Nanobody design against a Shinella phage tail assembly protein

Target, a phage tail assembly protein from Shinella (possibly a single domain of it): MATETIAFSRKVEYGDQTFTAITLREMEAGDYFDAAALVRENASRAELEAQVAAICADVPFALIRKLRPADIVKVSRWYDRQWEGEKSEGDGDDVEDPSTAGAAGQPS

Starting nanobody, numbered sequentially along the chain: EVQLVESGGGLVQAGESLRLSCAASGSISGLISTGWYRQPPGKQREGVAAIRSNGAIIYAESVKGRFAISKANAKNTVYLQMNSLRPEDTAVYYCKVILDSGSYWGQGTQVTVSS

Structure prediction before any mutation:
Amino acid sequence: MATETIAFSRKVEYGDQTFTAITLREMEAGDYFDAAALVRENASRAELEAQVAAICADVPFALIRKLRPADIVKVSRWYDRQWEGEKSEGDGDDVEDPSTAGAAGQPS
Amino acid sequence: EVQLVESGGGLVQAGESLRLSCAASGSISGLISTGWYRQPPGKQREGVAAIRSNGAIIYAESVKGRFAISKANAKNTVYLQMNSLRPEDTAVYYCKVILDSGSYWGQGTQVTVSS
Repeated sequence: MATETIAFSRKVEYGDQTFTAITLREMEAGDYFDAAALVRENASRAELEAQVAAICADVPFALIRKLRPADIVKVSRWYDRQWEGEKSEGDGDDVEDPSTAGAAGQPS
Repeated sequence: EVQLVESGGGLVQAGESLRLSCAASGSISGLISTGWYRQPPGKQREGVAAIRSNGAIIYAESVKGRFAISKANAKNTVYLQMNSLRPEDTAVYYCKVILDSGSYWGQGTQVTVSS
């Protein structure tokens, strides 16, 4: 299983521990669903990415919240890479409104 | 500010199909993703399928090849086509929409699959 290590631009203190990096495994569908279910009503896009990263790195979400902006950018780039190749041909295509036929064998 | 309405649930026999809809009304801006979740009787809610605003899709392993998620650009509606239904697909199905500004759950629609 592929992993990616993000070395922090500076150490991060969390509780009694010091972190200098996190190691992220590839996102699985369950990781996405678990993270997305946790996104709060008033949360930003960054919360979704951080929730996924926390799960995939097996670290507390609060640790990810302490990262410097430069390191958050690395997490965001990692997150976008998790979606490469996840598109199913035909499944995400538009379906017609009133009577426009799609490629599907069923109308409507 | 955003209201979600799920529809399309019902009672069907194993092997049949249903199509769920999640229609969003109100102001939709900054859409990130829409997902379907389900809660089987007496069990925890679980993810089913999700579609990103750019069209990327994820399915739970248990539904791959049987369920298909899609969206209608002009209607702010996301669909879940459920084929080859099994009794274990029986659940309340919920949609969740994630926007830049927040997230919203639908009220749920019951799907019951009899053997």

All structures and outcomes here are computed predictions of the interface, and none was tested by experiment.

Mutant 1. K96Y, in CDR3, was predicted to bind more weakly than the starting nanobody, which remained the reference. Binder Lys96 had hydrogen-bonded to the backbone of target Ala36, Ala37 and Val39, where a helix ends. Tyrosine bonded to target Tyr32 instead, and binder Trp105 lost its contact with target Ala37. Carbonyls exposed at the end of a helix suit a positively charged donor, so removing that charge was a likely cost.

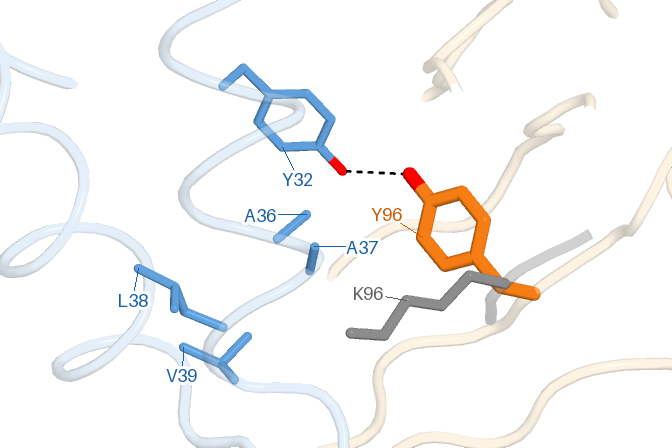
K96Y beside target Tyr32 and Ala36 to Val39, with the old side chain gray, the new one orange and target residues blue. Only one of the repeated predictions is pictured each time, with dashes for its possible hydrogen bonds; the description keeps to bonds found in a majority of the models.

Mutant 2. K96R was far less likely to bind than the reference, by the model, and was dropped. The mutant could not be placed reliably on the target, so the fate of the lysine's hydrogen bonds was unknown. Arginine retains the charge and can donate similar bonds, which left the result unexplained.

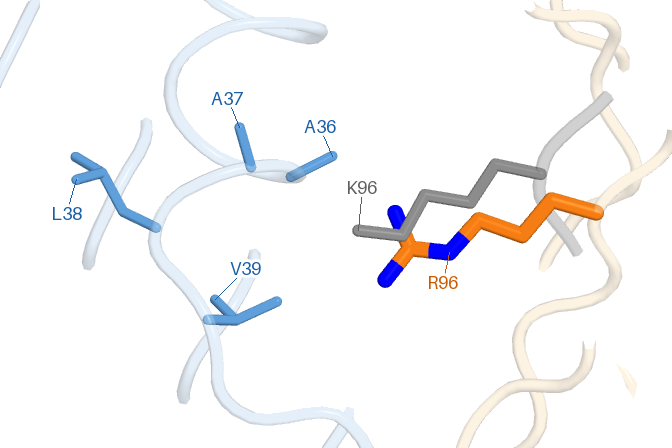
K96R with target Ala36, Ala37, Leu38 and Val39.

Mutant 3. I32E with I57L came out about level with the reference by the score, and neither change was kept. In CDR1, binder Ile32 had rested against target Arg45. Glutamate added a salt bridge to that arginine, contact with target Leu48 and a hydrogen bond to target Tyr79. In CDR2, position 57 moved from target Asp91 and Gly92 to Lys87 and Ser88. Binder Leu99 gained a backbone bond with target Arg45, while binder Tyr37 lost its bond to target Ala37. The gains and losses may have cancelled.

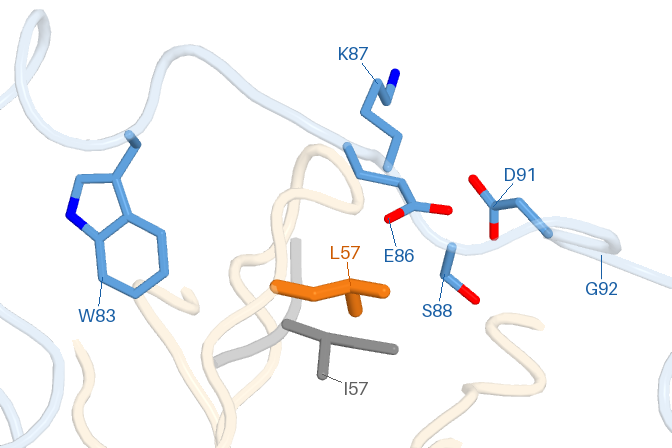
I57L with target Lys87, Ser88, Asp91 and Gly92.

Mutant 4. I32K, R52L and D100Q together were far inferior by the score and were discarded. No dependable complex emerged, leaving only the old contacts as clues. Binder Arg52 had formed a salt bridge with target Asp80, and binder Asp100 another with target Arg45. Both binder charges were removed, and a positive one arrived at position 32, which had touched target Arg45. Poorer charge matching was a plausible cause, though no single change could be blamed.

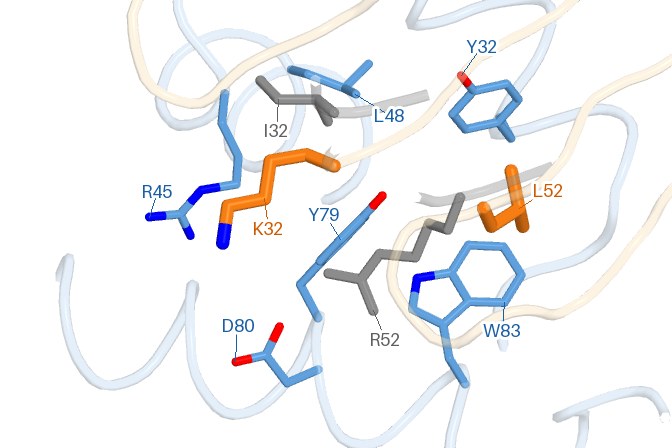
R52L and I32K with target Arg45, Asp80 and Trp83.

Mutant 5. A56G, K96R and S103A gave a design predicted to bind more tightly, and it became the reference. Binder Arg96 made the lysine's hydrogen bonds to the backbone of target Ala36, Ala37 and Val39. Binder Ala103 gave up the serine's bonds to target Val39 and Arg40, lay against Val39 instead, and kept the backbone pairing with target Glu41. Binder Gly56 only grazed target Trp83, where alanine had made firmer contact. Binder Asp100 gained packing and a backbone bond with target Arg45. Since K96R alone had fared so badly, its effect apparently depended on one or both accompanying changes.

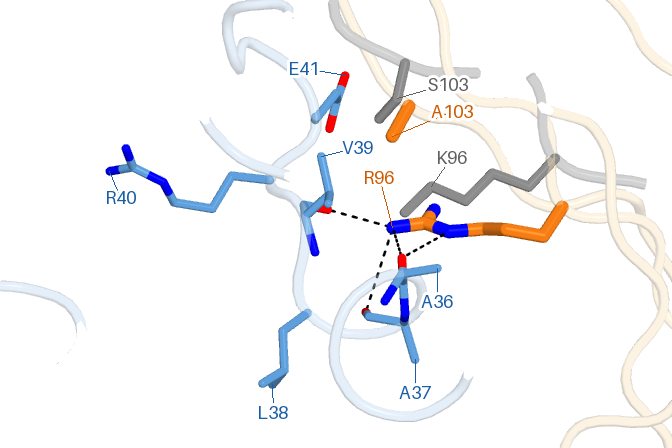
K96R and S103A along target Ala36 to Glu41.

Mutant 6. G56Y left predicted binding essentially unchanged, and glycine stayed. The tyrosine lay against target Trp83, Glu86 and Lys87, whereas glycine had scarcely reached Trp83. There was evidently room for a ring at this CDR2 position, but the added contact brought no clear benefit.

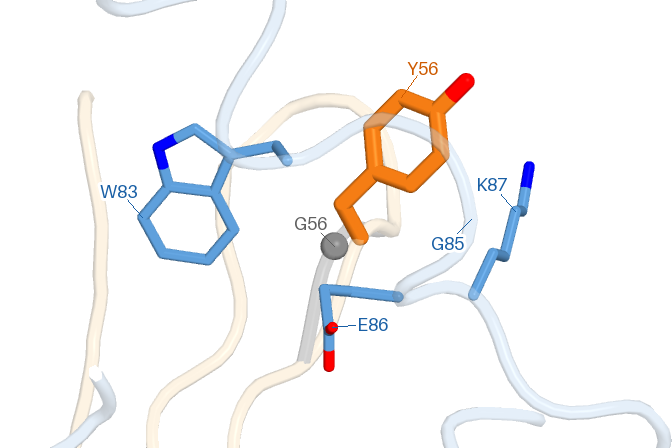
G56Y with target Trp83, Gly85, Glu86 and Lys87.

Mutant 7. With R52W and I57L, the nanobody was less likely to bind, by the model, and the reference stood. Binder Trp52 kept contact with target Trp83 and spread over Tyr32, Arg45, Leu48, Glu49 and Tyr79, but the salt bridge to target Asp80 was gone. Binder Leu57 made a backbone bond with target Glu86 and touched Ser88, where isoleucine had made only glancing contacts. The nanobody shifted, and target Arg45 exchanged binder Asp100 for Ser53 as a partner. The bulky indole may have displaced the loops, though the two changes were not separated.

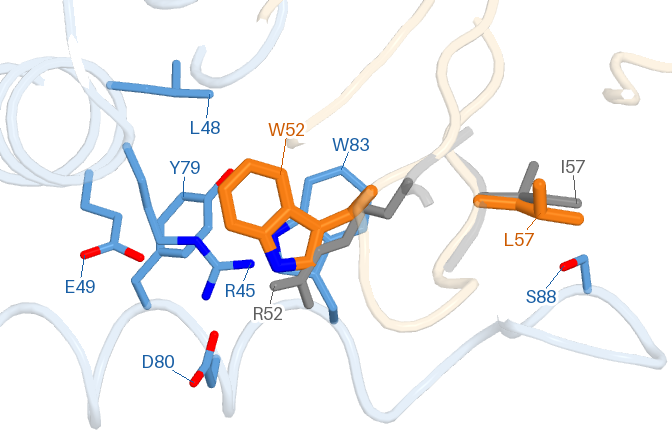
R52W and I57L with target Arg45, Leu48, Glu49, Tyr79, Asp80, Trp83 and Ser88.

Mutant 8. R96W was predicted to bind far more weakly and was rejected. Tryptophan merely leaned on target Ala36, replacing none of the arginine's bonds to the helix end. As the nanobody shifted, its Asp100 left target Arg45 and its Trp105 left target Ala37. As with tyrosine, an aromatic ring seemed a poor substitute for a flexible, positive donor.

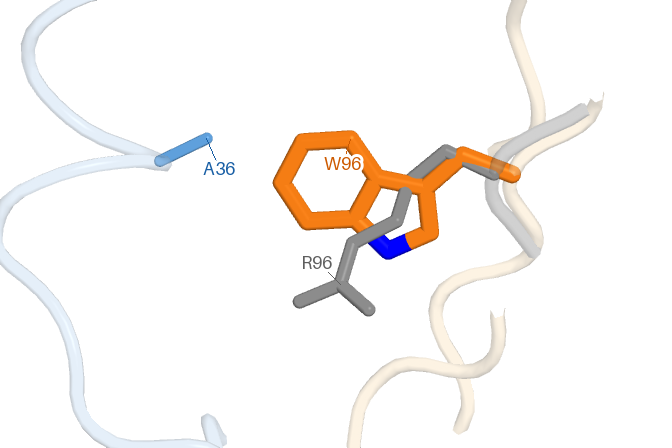
R96W beside target Ala36, with the old binder laid onto the new pose.

Mutant 9. The combination of S33N, Y59F and G102L proved far inferior by the score and was not kept. Binder Asn33 preserved the serine's hydrogen bond to target Tyr32 and also packed against it. Lacking a hydroxyl, binder Phe59 lost the bond to target Asp91 and only brushed target Ala29, Phe33 and Pro107. Binder position 102 stayed at the fringe of the interface. The lost bond may have contributed, but the contacts did not account for so large a drop.

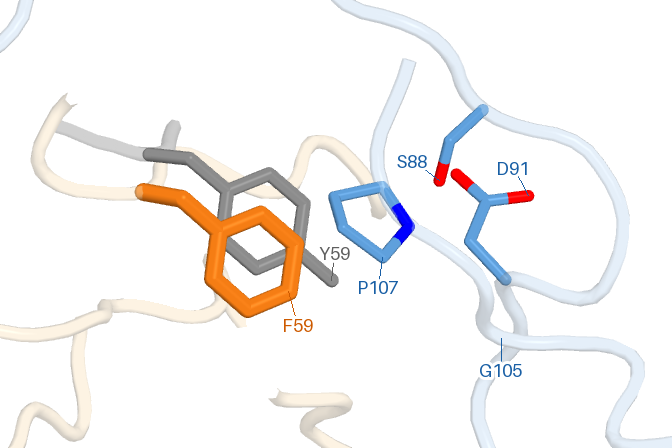
Y59F with target Ser88, Asp91, Gly105 and Pro107.

Mutant 10. N54D, R96L and D100T made the nanobody less likely to bind, by the model, so the reference held. The mutant sat differently on the target. Its Leu96, whose side chain cannot donate hydrogen bonds, lay on target Phe33 instead of holding the helix end. Its Thr100 lacked the aspartate's contacts with target Arg45, and position 54, previously without a steady partner, just skimmed target Lys87 to Glu89. Losing the donor at 96 fitted the earlier results, but was not isolated here.

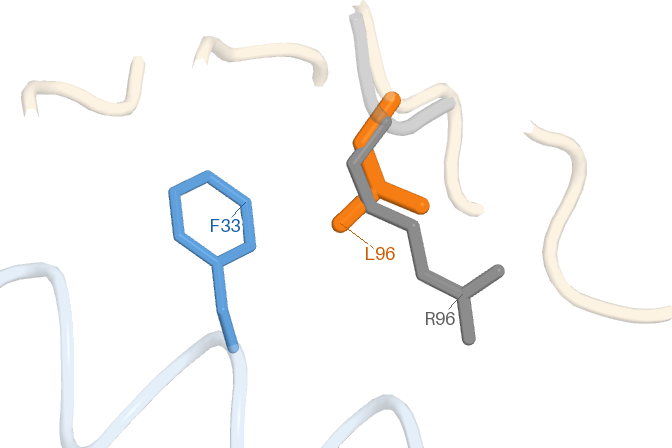
R96L beside target Phe33, with the old binder laid onto the new pose.

Mutant 11. I98P led to much weaker predicted binding and was dropped. Binder Ile98 had covered a hydrophobic patch formed by target Ala36, Val39 and Leu48, whereas proline found no lasting contact. The nanobody shifted, losing the bonds from its Tyr37 to target Ala37 and from its Asp100 to target Arg45, along with the contact of its Ala103 with target Val39. Proline probably both uncovered the patch and constrained the CDR3 backbone.

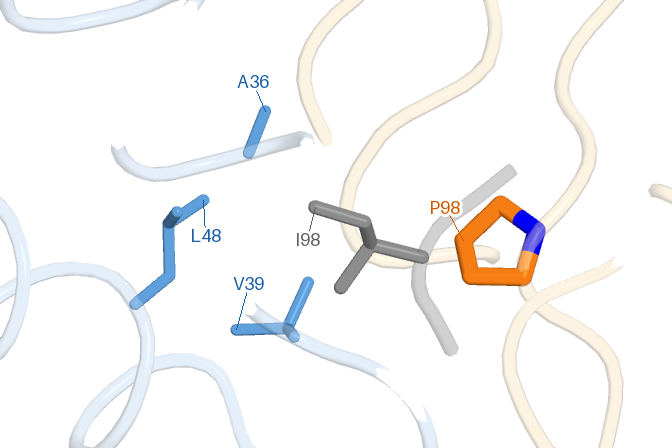
I98P with target Ala36, Val39 and Leu48.

Mutant 12. R52S with S101R was superior by the score, and both changes entered the reference. Binder Ser52 gave up the salt bridge to target Asp80, but fitted against target Tyr32 and Trp83 and hydrogen-bonded to Tyr79. Binder Arg101 had no steady partner, and the serine before it had made only faint contact. Binder Ile32 gained target Ser44 and Leu48, and binder Ala50 gained target Phe33. Meanwhile binder Ile98 left target Leu48, and binder Asp100 left target Arg45. A small polar residue at 52 may have let the nanobody settle against the aromatic rings, although an indirect effect of S101R could not be excluded.

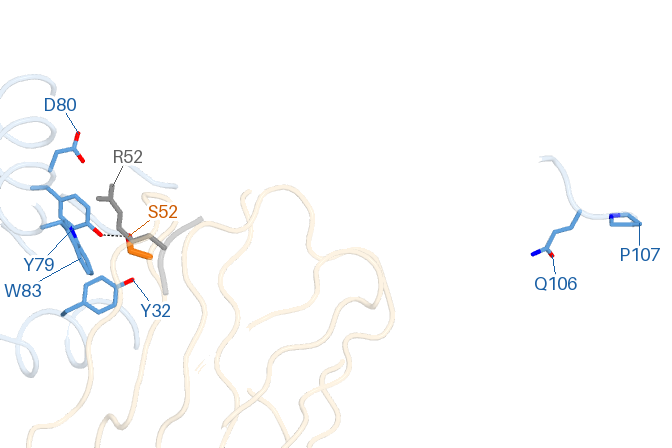
R52S with target Tyr32, Tyr79, Asp80 and Trp83.

Mutant 13. G55K was more likely to bind, by the model, and became the reference. Glycine at this CDR2 position had made no consistent contact. Lysine ran along target Tyr79 and Trp83 and formed a salt bridge with target Asp80. Binder Ser52 gained a hydrogen bond to target Tyr32, while binder Asn54 lost contact with target Trp83. Lysine seemed to suit the site because its hydrocarbon stem could cover the rings while its charged tip reached the acid formerly paired with binder Arg52.

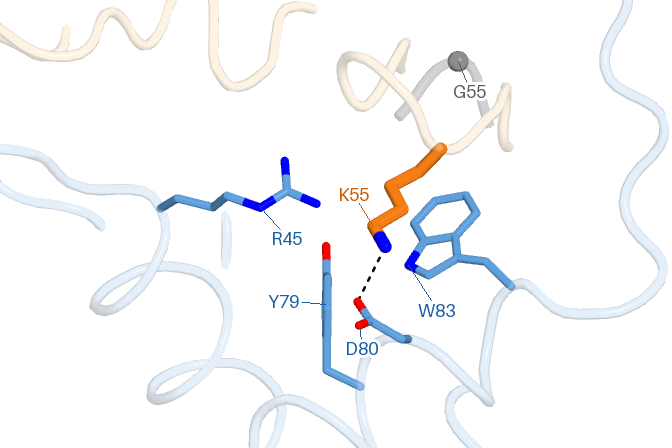
G55K with target Arg45, Tyr79, Asp80 and Trp83, with the old binder laid onto the new pose.

Mutant 14. G56N was inferior by the score, and glycine was retained. Asparagine made fuller contact with target Trp83, binder Ser53 bonded to target Arg45, and binder Ile57 reached target Glu89. However, binder Lys55 lost target Tyr79 and the salt bridge to Asp80, and binder Ser52 lost its bond to target Tyr32. Tyrosine had been tolerated here before Lys55 was present, so disturbance of that neighbour was a likelier cause than size alone.

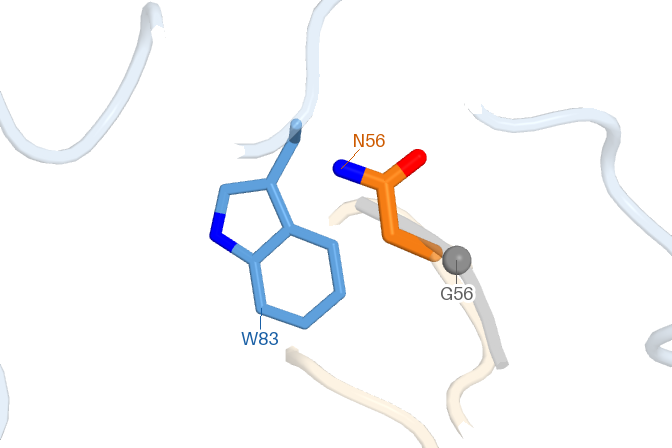
G56N beside target Trp83.

Mutant 15. R96D with G102R was predicted to bind far more weakly and was discarded. Binder Asp96 formed a salt bridge with target Arg40 in place of the bonds to the helix end, while position 102 remained peripheral. The nanobody shifted, gaining a backbone bond from its Arg101 to target Ala43 and contact between its Trp105 and target Arg40. Its Tyr37 came away from target Ala37, and its Ala103 from target Val39. A carboxylate would be expected to repel the backbone carbonyls, and the new salt bridge apparently did not compensate.

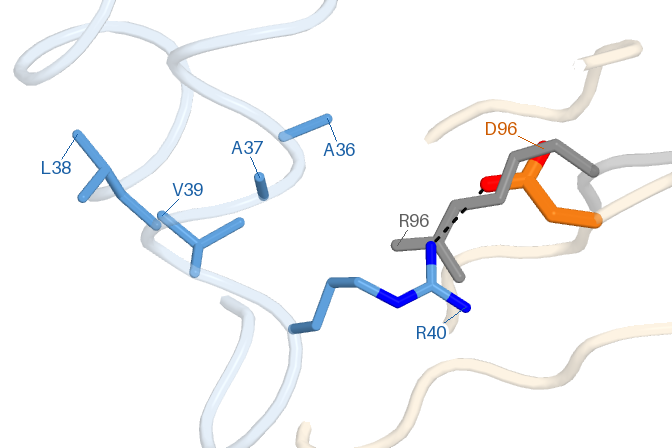
R96D along target Ala36 to Arg40.

Mutant 16. G56I with A103Y was far less likely to bind, by the model, and the reference was unchanged. No trustworthy structure of the complex was obtained. Binder Ala103 had sat against target Val39, where tyrosine may have been too large. Isoleucine in place of binder Gly56, which had only grazed target Trp83, may have strained the CDR2 turn. Neither idea could be checked against new contacts.

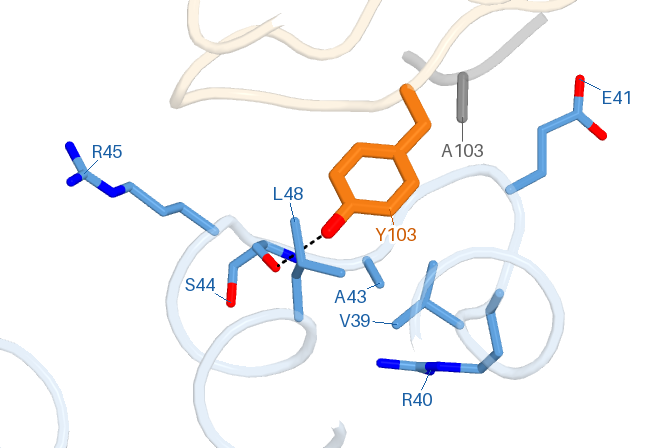
A103Y with target Val39, Arg40, Glu41 and Arg45.

The best design overall was mutant 13, carrying R52S, G55K, A56G, K96R, S101R and S103A. It was far superior to the starting nanobody by the score, and its interface was predicted with confidence.

Final sequence: EVQLVESGGGLVQAGESLRLSCAASGSISGLISTGWYRQPPGKQREGVAAISSNKGIIYAESVKGRFAISKANAKNTVYLQMNSLRPEDTAVYYCRVILDRGAYWGQGTQVTVSS

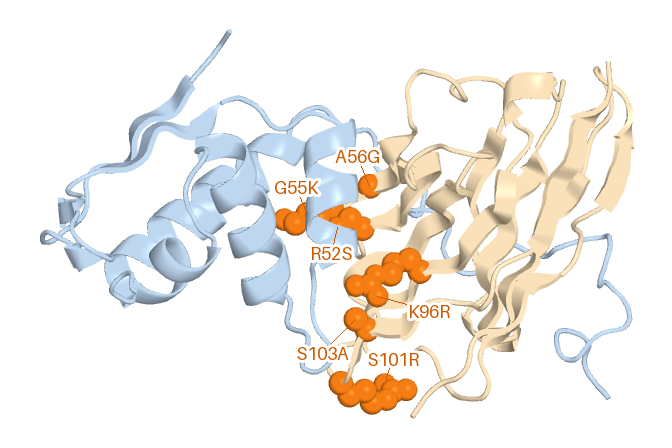
The whole final complex, with the target pale blue, the binder pale orange and the side chains that differ from the start as orange spheres.

The predictions favored a long, positive hydrogen-bond donor at binder position 96, facing the backbone of target Ala36, Ala37 and Val39. Lysine served at the start, and arginine served once A56G and S103A accompanied it. Nonpolar contacts surrounded this site: binder Ile98 on target Ala36 and Val39, a small Ala103 on target Val39, and framework Tyr37 and Trp105 on target Ala37. Binder Tyr37 also bonded to the target backbone.

On the target's aromatic surface of Tyr32, Phe33, Tyr79 and Trp83, the predictions favored small polar side chains at binder 33 and 52 and hydrophobic ones at 50 and 58. They also favored lysine at 55 to reach target Asp80, with glycine beside it at 56. Binder Ile32 rested on target Ser44 and Arg45. Binder Ile51, Ile57, Lys71 and Asn73 met the acidic target loop from Asp91 to Val95, though none of these was varied alone.

The predictions argued against aromatic residues at binder 96, proline at 98, and asparagine at 56 next to Lys55. Leucine or aspartate at 96, tryptophan or leucine at 52, phenylalanine at 59 and tyrosine at 103 also appeared in inferior designs, but only alongside other changes, so the case against them was less certain. Extra contacts did not in themselves improve predicted binding, particularly when they displaced existing hydrogen bonds or salt bridges.